Nanobody designs against a YbjN domain protein

The target is a YbjN domain-containing protein from Corynebacterium: MTDTVTSPVAGPLEPLTQERLEAQLSGLNLQHFRNEEGLTVTAFPGMACFFEFAEIGCKITTRWLGLIESEEDTATVRLRANELNRFMPLVRTHPITRSDNSTIVLLEAPLFAPHGVTDGQLKAMLQFYFSTIHDLQRDLRKTLPHIADEMPPTGGSETTDADTTGTTEA

The starting nanobody, numbered sequentially along its chain like the target, is: QVQLAESGGGLVQPGGSLRLSCSASGGFDSIHIVGWYRQAPGKQRELVASIISGGHPYTNYADSVKGRFTISRDNVEKRVYLEMNNLKPEDTAVYYCNARGLSRNYWGQGTQVTVSS

Co-folded model of the target and the binder:
């Protein structure tokens, strides 16, 4: 029985590898590099994204780079993260409070592919994840505007970012 | 644990220049944003400039320093710099390097910058 799928995400199932993920990032025009631990890293204003591979897939972890150092801001972001996790369940907003009273916000999702993934599926999963973390960052910036004021702006790319030809190459 | 060390502070006349440097034990490979903050006596600590490492080096500057200060990262020397030009008395403060990795934040001990005739 040929189960012919004509959708744009169809194609052969191939193992999800770091090289295939990096090819997709390049196809999306995202600069990336491998850090000293061998993890693929990419970035957006206010976010650093890490891709850690295992046999059954890839864990994507994004550090929201807002600097949260007060109990009041910690309480605020924890309450909002709980609400976001109810609304946006496929990407977890994970606040972690450290012993120095700072709070780290991670945006986490797995890409499970124990039997492989097509190039179209991988592209679609990455596009969904990136769209979602941008929405989550927008919410976090509204939740903590004084912290957002200290972060790189996310808008206004037409004049300054379009002229940035010295972008770091992967 | 990462430890940060600042250098390059000092006494300078108005209109002068200084270059602050921040280094991290073990380098900056686990560090994704580095920022310079400053605190004058009796005032709250404020952002001066920040730079994201990894991919495009997005930067941000406080309005009071735009056009005068430049933040940069040197991956070969494993340092982050703050070039401060046209310094003014209101720039007098202790300047702190802050680094943010995946799961931790780090602060340096600070370096004094004094702008005085």
């Amino acid at each position: 029985m040929t189960d012919t799928v004509t959708s744009p995400v169809a194609g052969p199932l191939e193992p999800l590898t770091q090289e295939r993920l990096e090819a997709q990032l390049s196809g999306l025009n995202l600069q990336h590099f491998r850090n000293e631990e061998g993890l693929t890293v990419t970035a957006f204003p206010g976010m650093a994204c890490f891709f850690e591979f295992a046999e059954i897939g890839c864990k994507i972890t994004t550090r929201w780079l807002g600097l949260i150092e007060s109990e009041e801001d910690t309480a605020t972001v924890r309450l909002r993260a709980n609400e976001l996790n109810r609304f946006m369940p496929l990407v977890r907003t994970h606040p972690i409070t450290r012993s120095d009273n700072s709070t780290i916000v991670l945006l986490e999702a797995p890409l499970f592919a124990p039997h492989g993934v097509t190039d179209g599926q991988l592209k679609a999963m990455l596009q969904f994840y990136f769209s979602t973390i941008h929405d989550l960052q927008r919410d976090l910036r509204k939740t903590l505007p004084h912290i957002a004021d200290e972060m790189p702006p996310t808008g206004g790319s037409e004049t300054t970012d379009a002229d940035t030809t010295g972008t770091t190459e992967a | 644990q990462v430890q940060l060390a600042e250098s390059g502070g000092g006494l300078v006349q108005p209109g002068g220049s200084l270059r602050l440097s921040c280094s991290a034990s073990g380098g900056f490979d686990s560090i994704h944003i580095v920022g310079w903050y400053r605190q004058a006596p009796g005032k709250q600590r404020e952002l001066v400039a920040s730079i994201i490492s990894g991919g495009h080096p997005y930067t941000n500057y406080a309005d009071s320093v735009k056009g005068r200060f430049t933040i940069s990262r040197d991956n070969v020397e494993k340092r982050v710099y703050l070039e401060m030009n046209n310094l003014k008395p209101e720039d007098t403060a202790v300047y702190y390097c802050n680094a943010r990795g995946l799961s931790r934040n780090y602060w340096g001990q600070g370096t004094q910058v004094t702008v005085s005739s």

All structures and binding outcomes here are computer predictions, not measurements.

The first design makes S30N in the binder's CDR1, where the serine has no steady contact with the target. Predicted affinity drops sharply. The variant has no reliable placement on the target, and the serine's contacts offer no explanation.

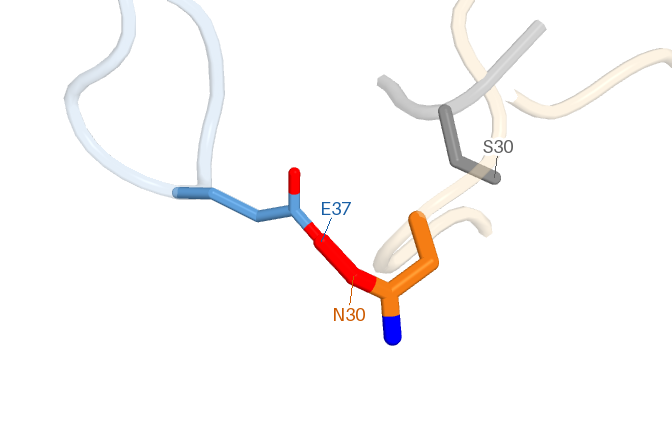
S30N near target E37, with the old side chain in gray, the new one in orange and target residues in blue. Dashes in these pictures mark polar contacts in a single prediction; only those that persist from model to model count as bonds in the text.

N105L changes a CDR3 asparagine that hydrogen bonds to target R63 and rests against target L67. The modelled interface is much less stable, with no convincing binding position. Leucine is similar in size but its side chain cannot hydrogen bond, so the loss of a polar partner for R63 may be responsible.

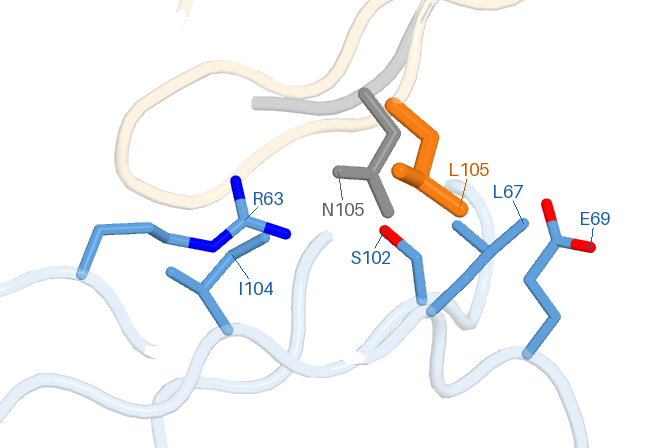
N105L laid onto the baseline's pose, with target R63, L67 and S102.

Next door in CDR3, R104Y replaces an arginine that sits close to another positive charge, target R98. The change is predicted to lower binding greatly, and the binder's position becomes uncertain. Removing a repulsion would normally help, so the contacts do not account for this.

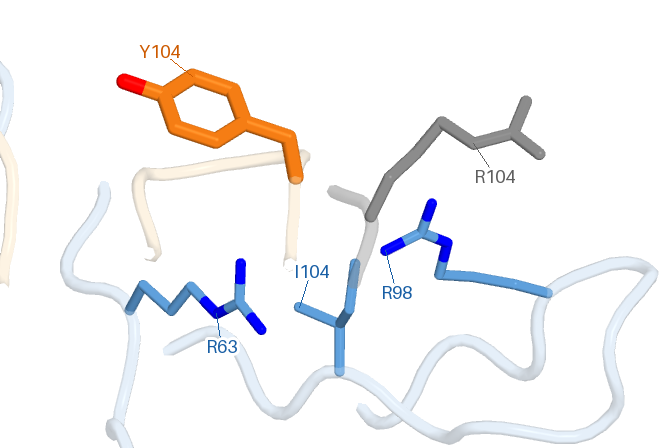
R104Y with target R63, R98 and I104.

S53N/H56R/P57T alters CDR2, where S53 and P57 have no steady contacts and H56 only grazes target Q31. The target is expected to be bound better than by the baseline. R56 now lies against Q31, N53 brushes target F33 and A43, and T57 brushes target T160 and D161. Binder H32 also gains contact with F33, while binder Y58 leaves target P152. The loop seems to engage more surface, though no single change can be credited. All three are carried into the new baseline.

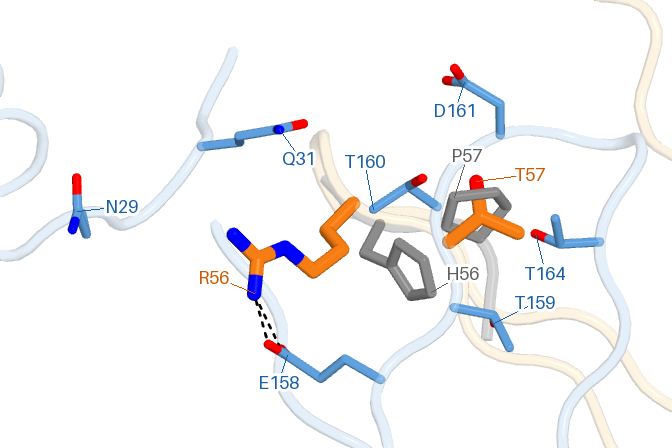
H56R and P57T with target Q31, T160 and D161.

N105D puts a negative charge on the CDR3 position that, in this baseline, hydrogen bonds to target R63 and S102 and touches target L67. Predicted affinity falls a long way. The aspartate forms salt bridges with target R63 and R98, but the binder shifts. Its G55 gains hydrogen bonds to target Q31, T42 and A43, while its H32 loses target F50 and its L47 loses target E150. The new charge pairs apparently do not pay for that rearrangement.

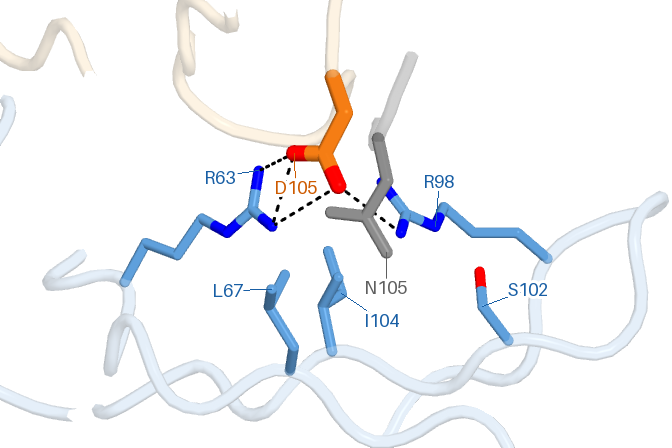
N105D with target R63, L67 and R98.

T57N changes the CDR2 threonine that lightly touches target T160 and D161. Predicted affinity goes down steeply, and no dependable complex emerges. Such faint contacts do little to explain it. Threonine and the original proline both restrict the backbone more than asparagine does, so loop shape is one possibility.

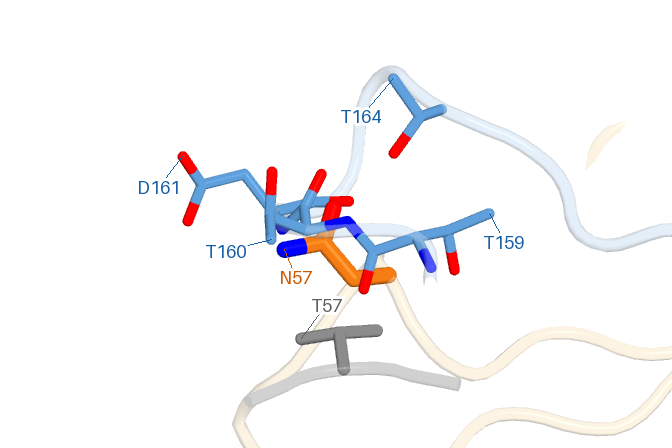
T57N laid onto the baseline's pose, with target T159, T160 and D161.

G101R/L102P/N105D reworks CDR3. The G101 backbone hydrogen bonds to target R63, L102 leans on target F50, and N105 bonds to target R63 and S102. The computed interface is far less stable, with no clear docking position. Proline could distort the loop and weaken the hydrophobic contact with F50, but the three effects cannot be separated.

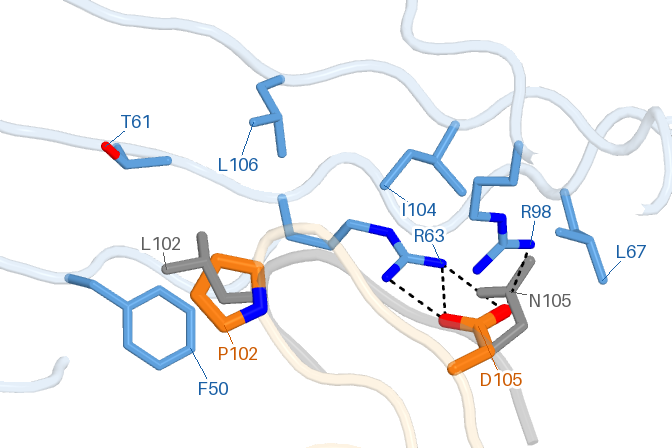
L102P and N105D with target F50, R63 and R98.

G101R on its own adds a long, charged side chain to the CDR3 glycine whose backbone bonds to target R63. This is predicted to weaken binding substantially. The backbone bond survives and the arginine makes a salt bridge with target E37, while framework W107 on the binder loses its packing against target E69. The contacts give no clear reason for so large a drop.

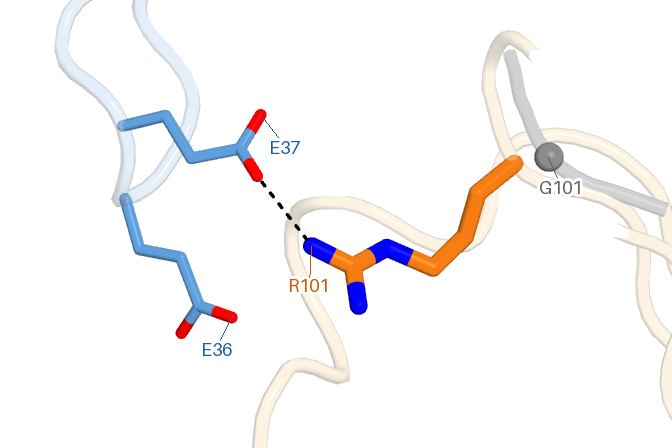
G101R with target E36 and E37.

I52L/S103Y/N105D spans CDR2 and CDR3. I52 touches target P45, L65 and P152, the S103 backbone bonds to target R98, and N105 bonds to target R63 and S102. Following these changes, the target should be bound better than by the baseline, according to the prediction. L52 sits against target A43 and L65. Y103 keeps the backbone bond and adds contact with target L106, and D105 forms salt bridges with R63 and R98. Binder R104 is no longer close to R98, though binder W107 loses target E69.

All three changes join the baseline. N105D fared badly alone, so its value seems to depend on its company. Perhaps the new hydrophobic contacts hold the binder where the salt bridges can help.

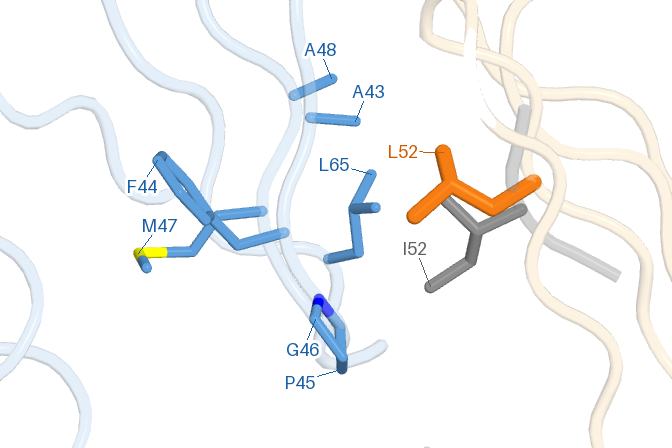
I52L with target A43, P45 and L65.

L52M changes the CDR2 leucine that rests on target A43 and L65. The binder's predicted affinity slides markedly. Methionine keeps L65 but trades A43 for target P45 and G46. Isoleucine also reached P45 without A43, which suggests that leucine's shape suits this spot better than either of the others.

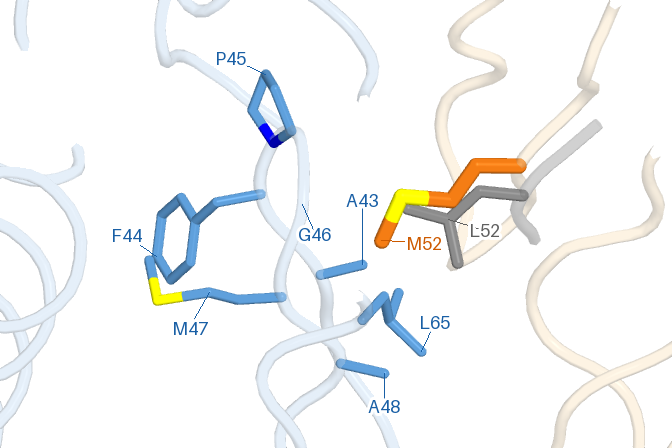
L52M with target A43, P45, G46 and L65.

G101Y puts an aromatic ring on the CDR3 glycine that bonds to target R63 through its backbone. Predicted affinity is far lower. That bond remains, but the ring finds no partner, the binder moves, and its D105 no longer nestles against target R98. The ring may disturb how the loop sits while offering nothing in return.

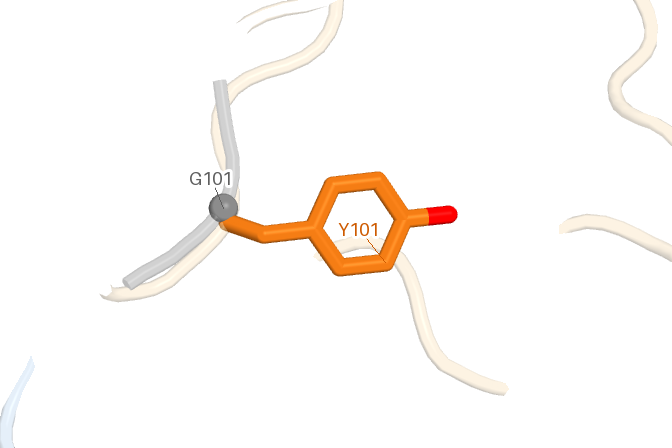
G101Y, with no target residue close enough to be drawn.

H32F changes a CDR1 histidine lying against target F33, V41 and F50. The modelled interface becomes more stable. The phenylalanine keeps F50 and exchanges the others for target A48, R63 and L65. This patch is largely hydrophobic, so a nonpolar ring probably suits it better than polar histidine. H32F is carried forward.

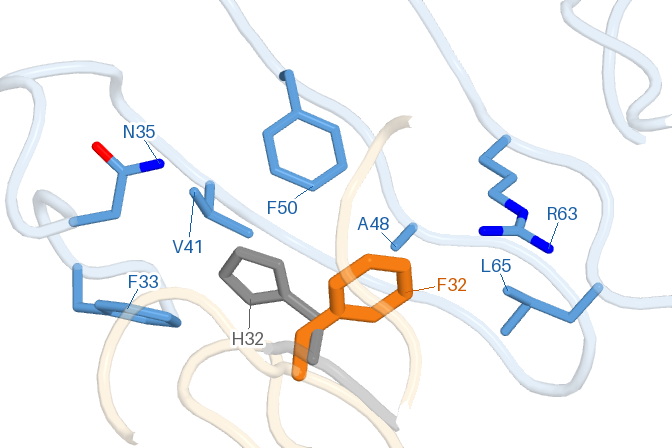
H32F with target F33, A48, F50, R63 and L65.

S30R/F32L/Y58Q touches CDR1 and CDR2. S30 grazes target E36, F32 sits in the patch just described, and Y58 covers target A43, F44 and P45 while hydrogen bonding to the A43 backbone. Together the changes are predicted to lower binding heavily. R30 only skims target N35 and E37, L32 reaches just F33 and A48 on the target, and Q58 keeps only P45. Binder L102 gains target T61, but binder L47 and L52 lose target E150 and L65, respectively. Giving up both aromatic rings is a plausible cause, although neither is tested alone.

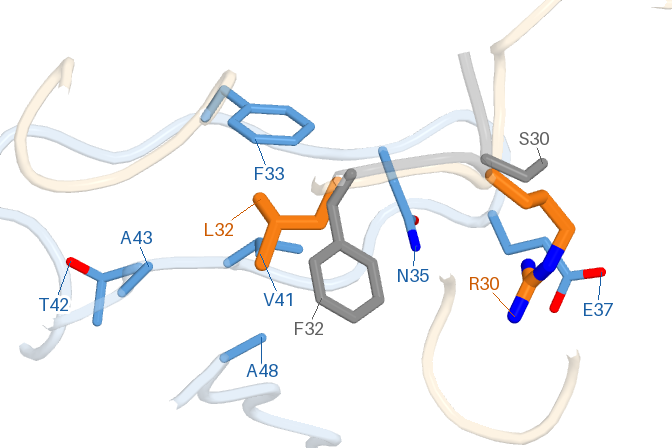
S30R and F32L with target F33, N35, E37 and A48.

R100T shortens a CDR3 arginine that lies along target R63 and L67 and hydrogen bonds to the backbone of target L65, despite sharing R63's charge. The target is expected to be bound far less well than by the baseline. Threonine hardly reaches R63, and the binder shifts, its framework Y37 losing target L67 and its L47 losing target E150. The arginine's reach and hydrogen bond seem to outweigh the repulsion.

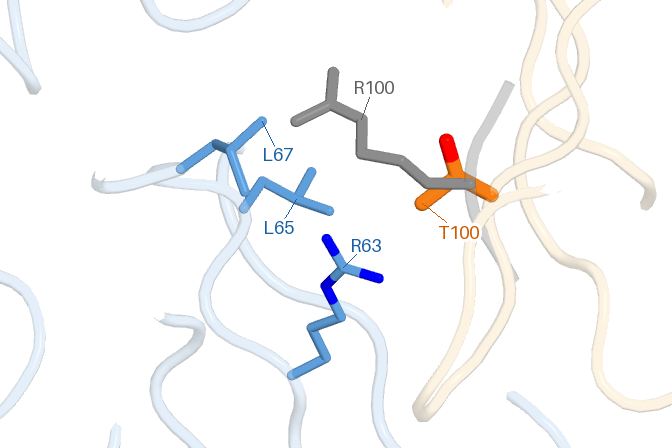
R100T with target R63, L65 and L67.

Y103D replaces the CDR3 tyrosine that contacts target L106 and bonds to target R98 through its backbone. Predicted affinity falls steeply. Both interactions disappear, leaving only glancing contact with target R98 and I104. A negative charge might seem suited to R98, but it is probably a poor match for the hydrophobic L106 and I104. Even the original serine kept the backbone bond.

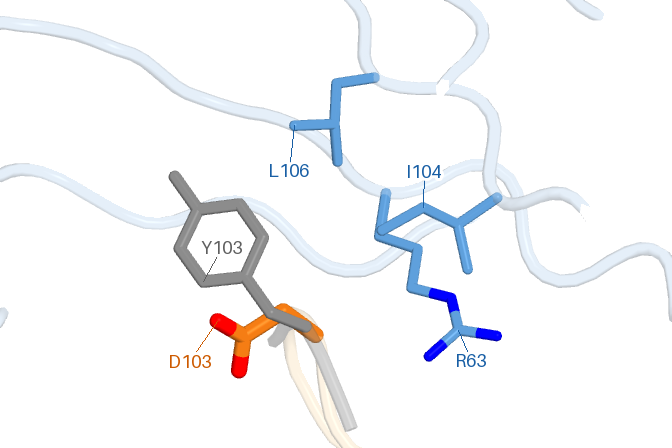
Y103D with target R63, I104 and L106.

D29G removes a CDR1 aspartate that presses against target E36, another negative charge. Predicted affinity goes up. The glycine only brushes target N35 and E36, and binder L102 gains contact with target T61. Relief of the repulsion is the likely reason, though a more flexible loop could contribute. D29G enters the baseline.

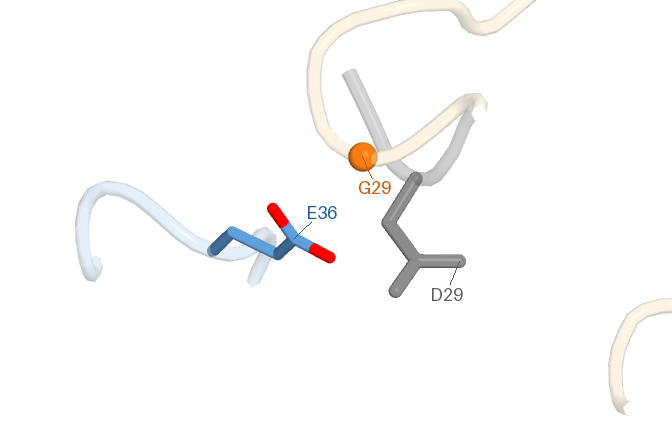
D29G beside target E36.

G101R is now made on this baseline, where the CDR3 glycine still bonds to target R63 through its backbone. The modelled interface is about as stable as before. The bond persists and the binder L102 backbone adds one to R63, while binder I33 loses target L65 and binder R100 loses its packing against R63. Gains and losses may cancel, and the baseline keeps its glycine. The same change was very costly earlier, so tolerance here appears to depend on the rest of the binder.

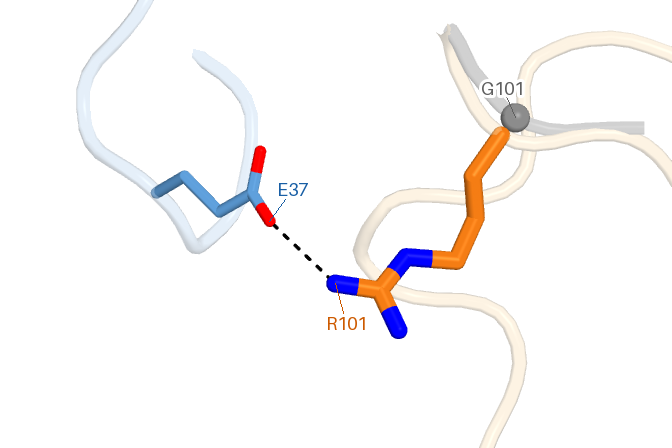
G101R near target E37.

The best design overall carries D29G/H32F/I52L/S53N/H56R/P57T/S103Y/N105D. It is predicted to bind far better than the starting nanobody, and its interface is modelled with confidence.

Its sequence is: QVQLAESGGGLVQPGGSLRLSCSASGGFGSIFIVGWYRQAPGKQRELVASILNGGRTYTNYADSVKGRFTISRDNVEKRVYLEMNNLKPEDTAVYYCNARGLYRDYWGQGTQVTVSS

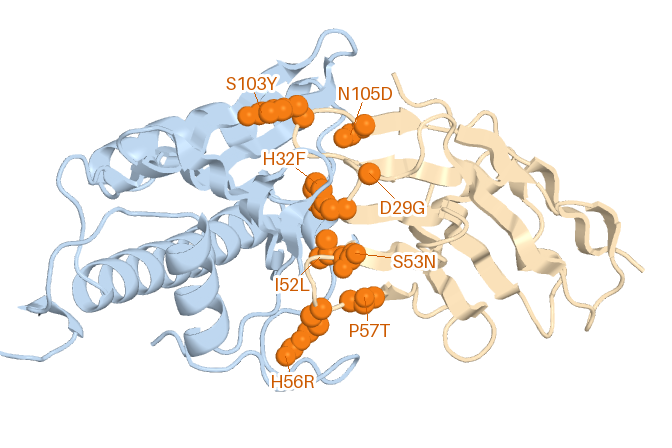
The final complex, with the target in pale blue, the binder in pale orange and the side chains that differ from the start as orange spheres.

The predictions favor a binder that covers the target's hydrophobic surface with well-fitted side chains. That means phenylalanine at binder position 32 against target A48, F50 and L65, and leucine at 52 against target A43 and L65. The best design also has leucine at 102 on target F50 and T61, tyrosine at 58 over target A43 to P45, and tyrosine at 103 on target L106.

Around target R63 and R98, they favor a polar CDR3: a long arginine at 100, backbone hydrogen bonds from 101 and 103, and aspartate at 105, which succeeds only alongside L52 and Y103. At the edges, binder R56 pairs with target D161, while the untested framework residues Y37, R45, L47 and N60 hold target L67, E69, E150 and P152.

The predictions argue against an acid at binder position 29 facing target E36, an acid at 103, methionine at 52, leucine at 105 and a short side chain at 100. Larger residues at 101 never improve on glycine. Binder S30, T57 and R104 are also best kept, since replacing them is predicted to be costly even though they make little contact with the target.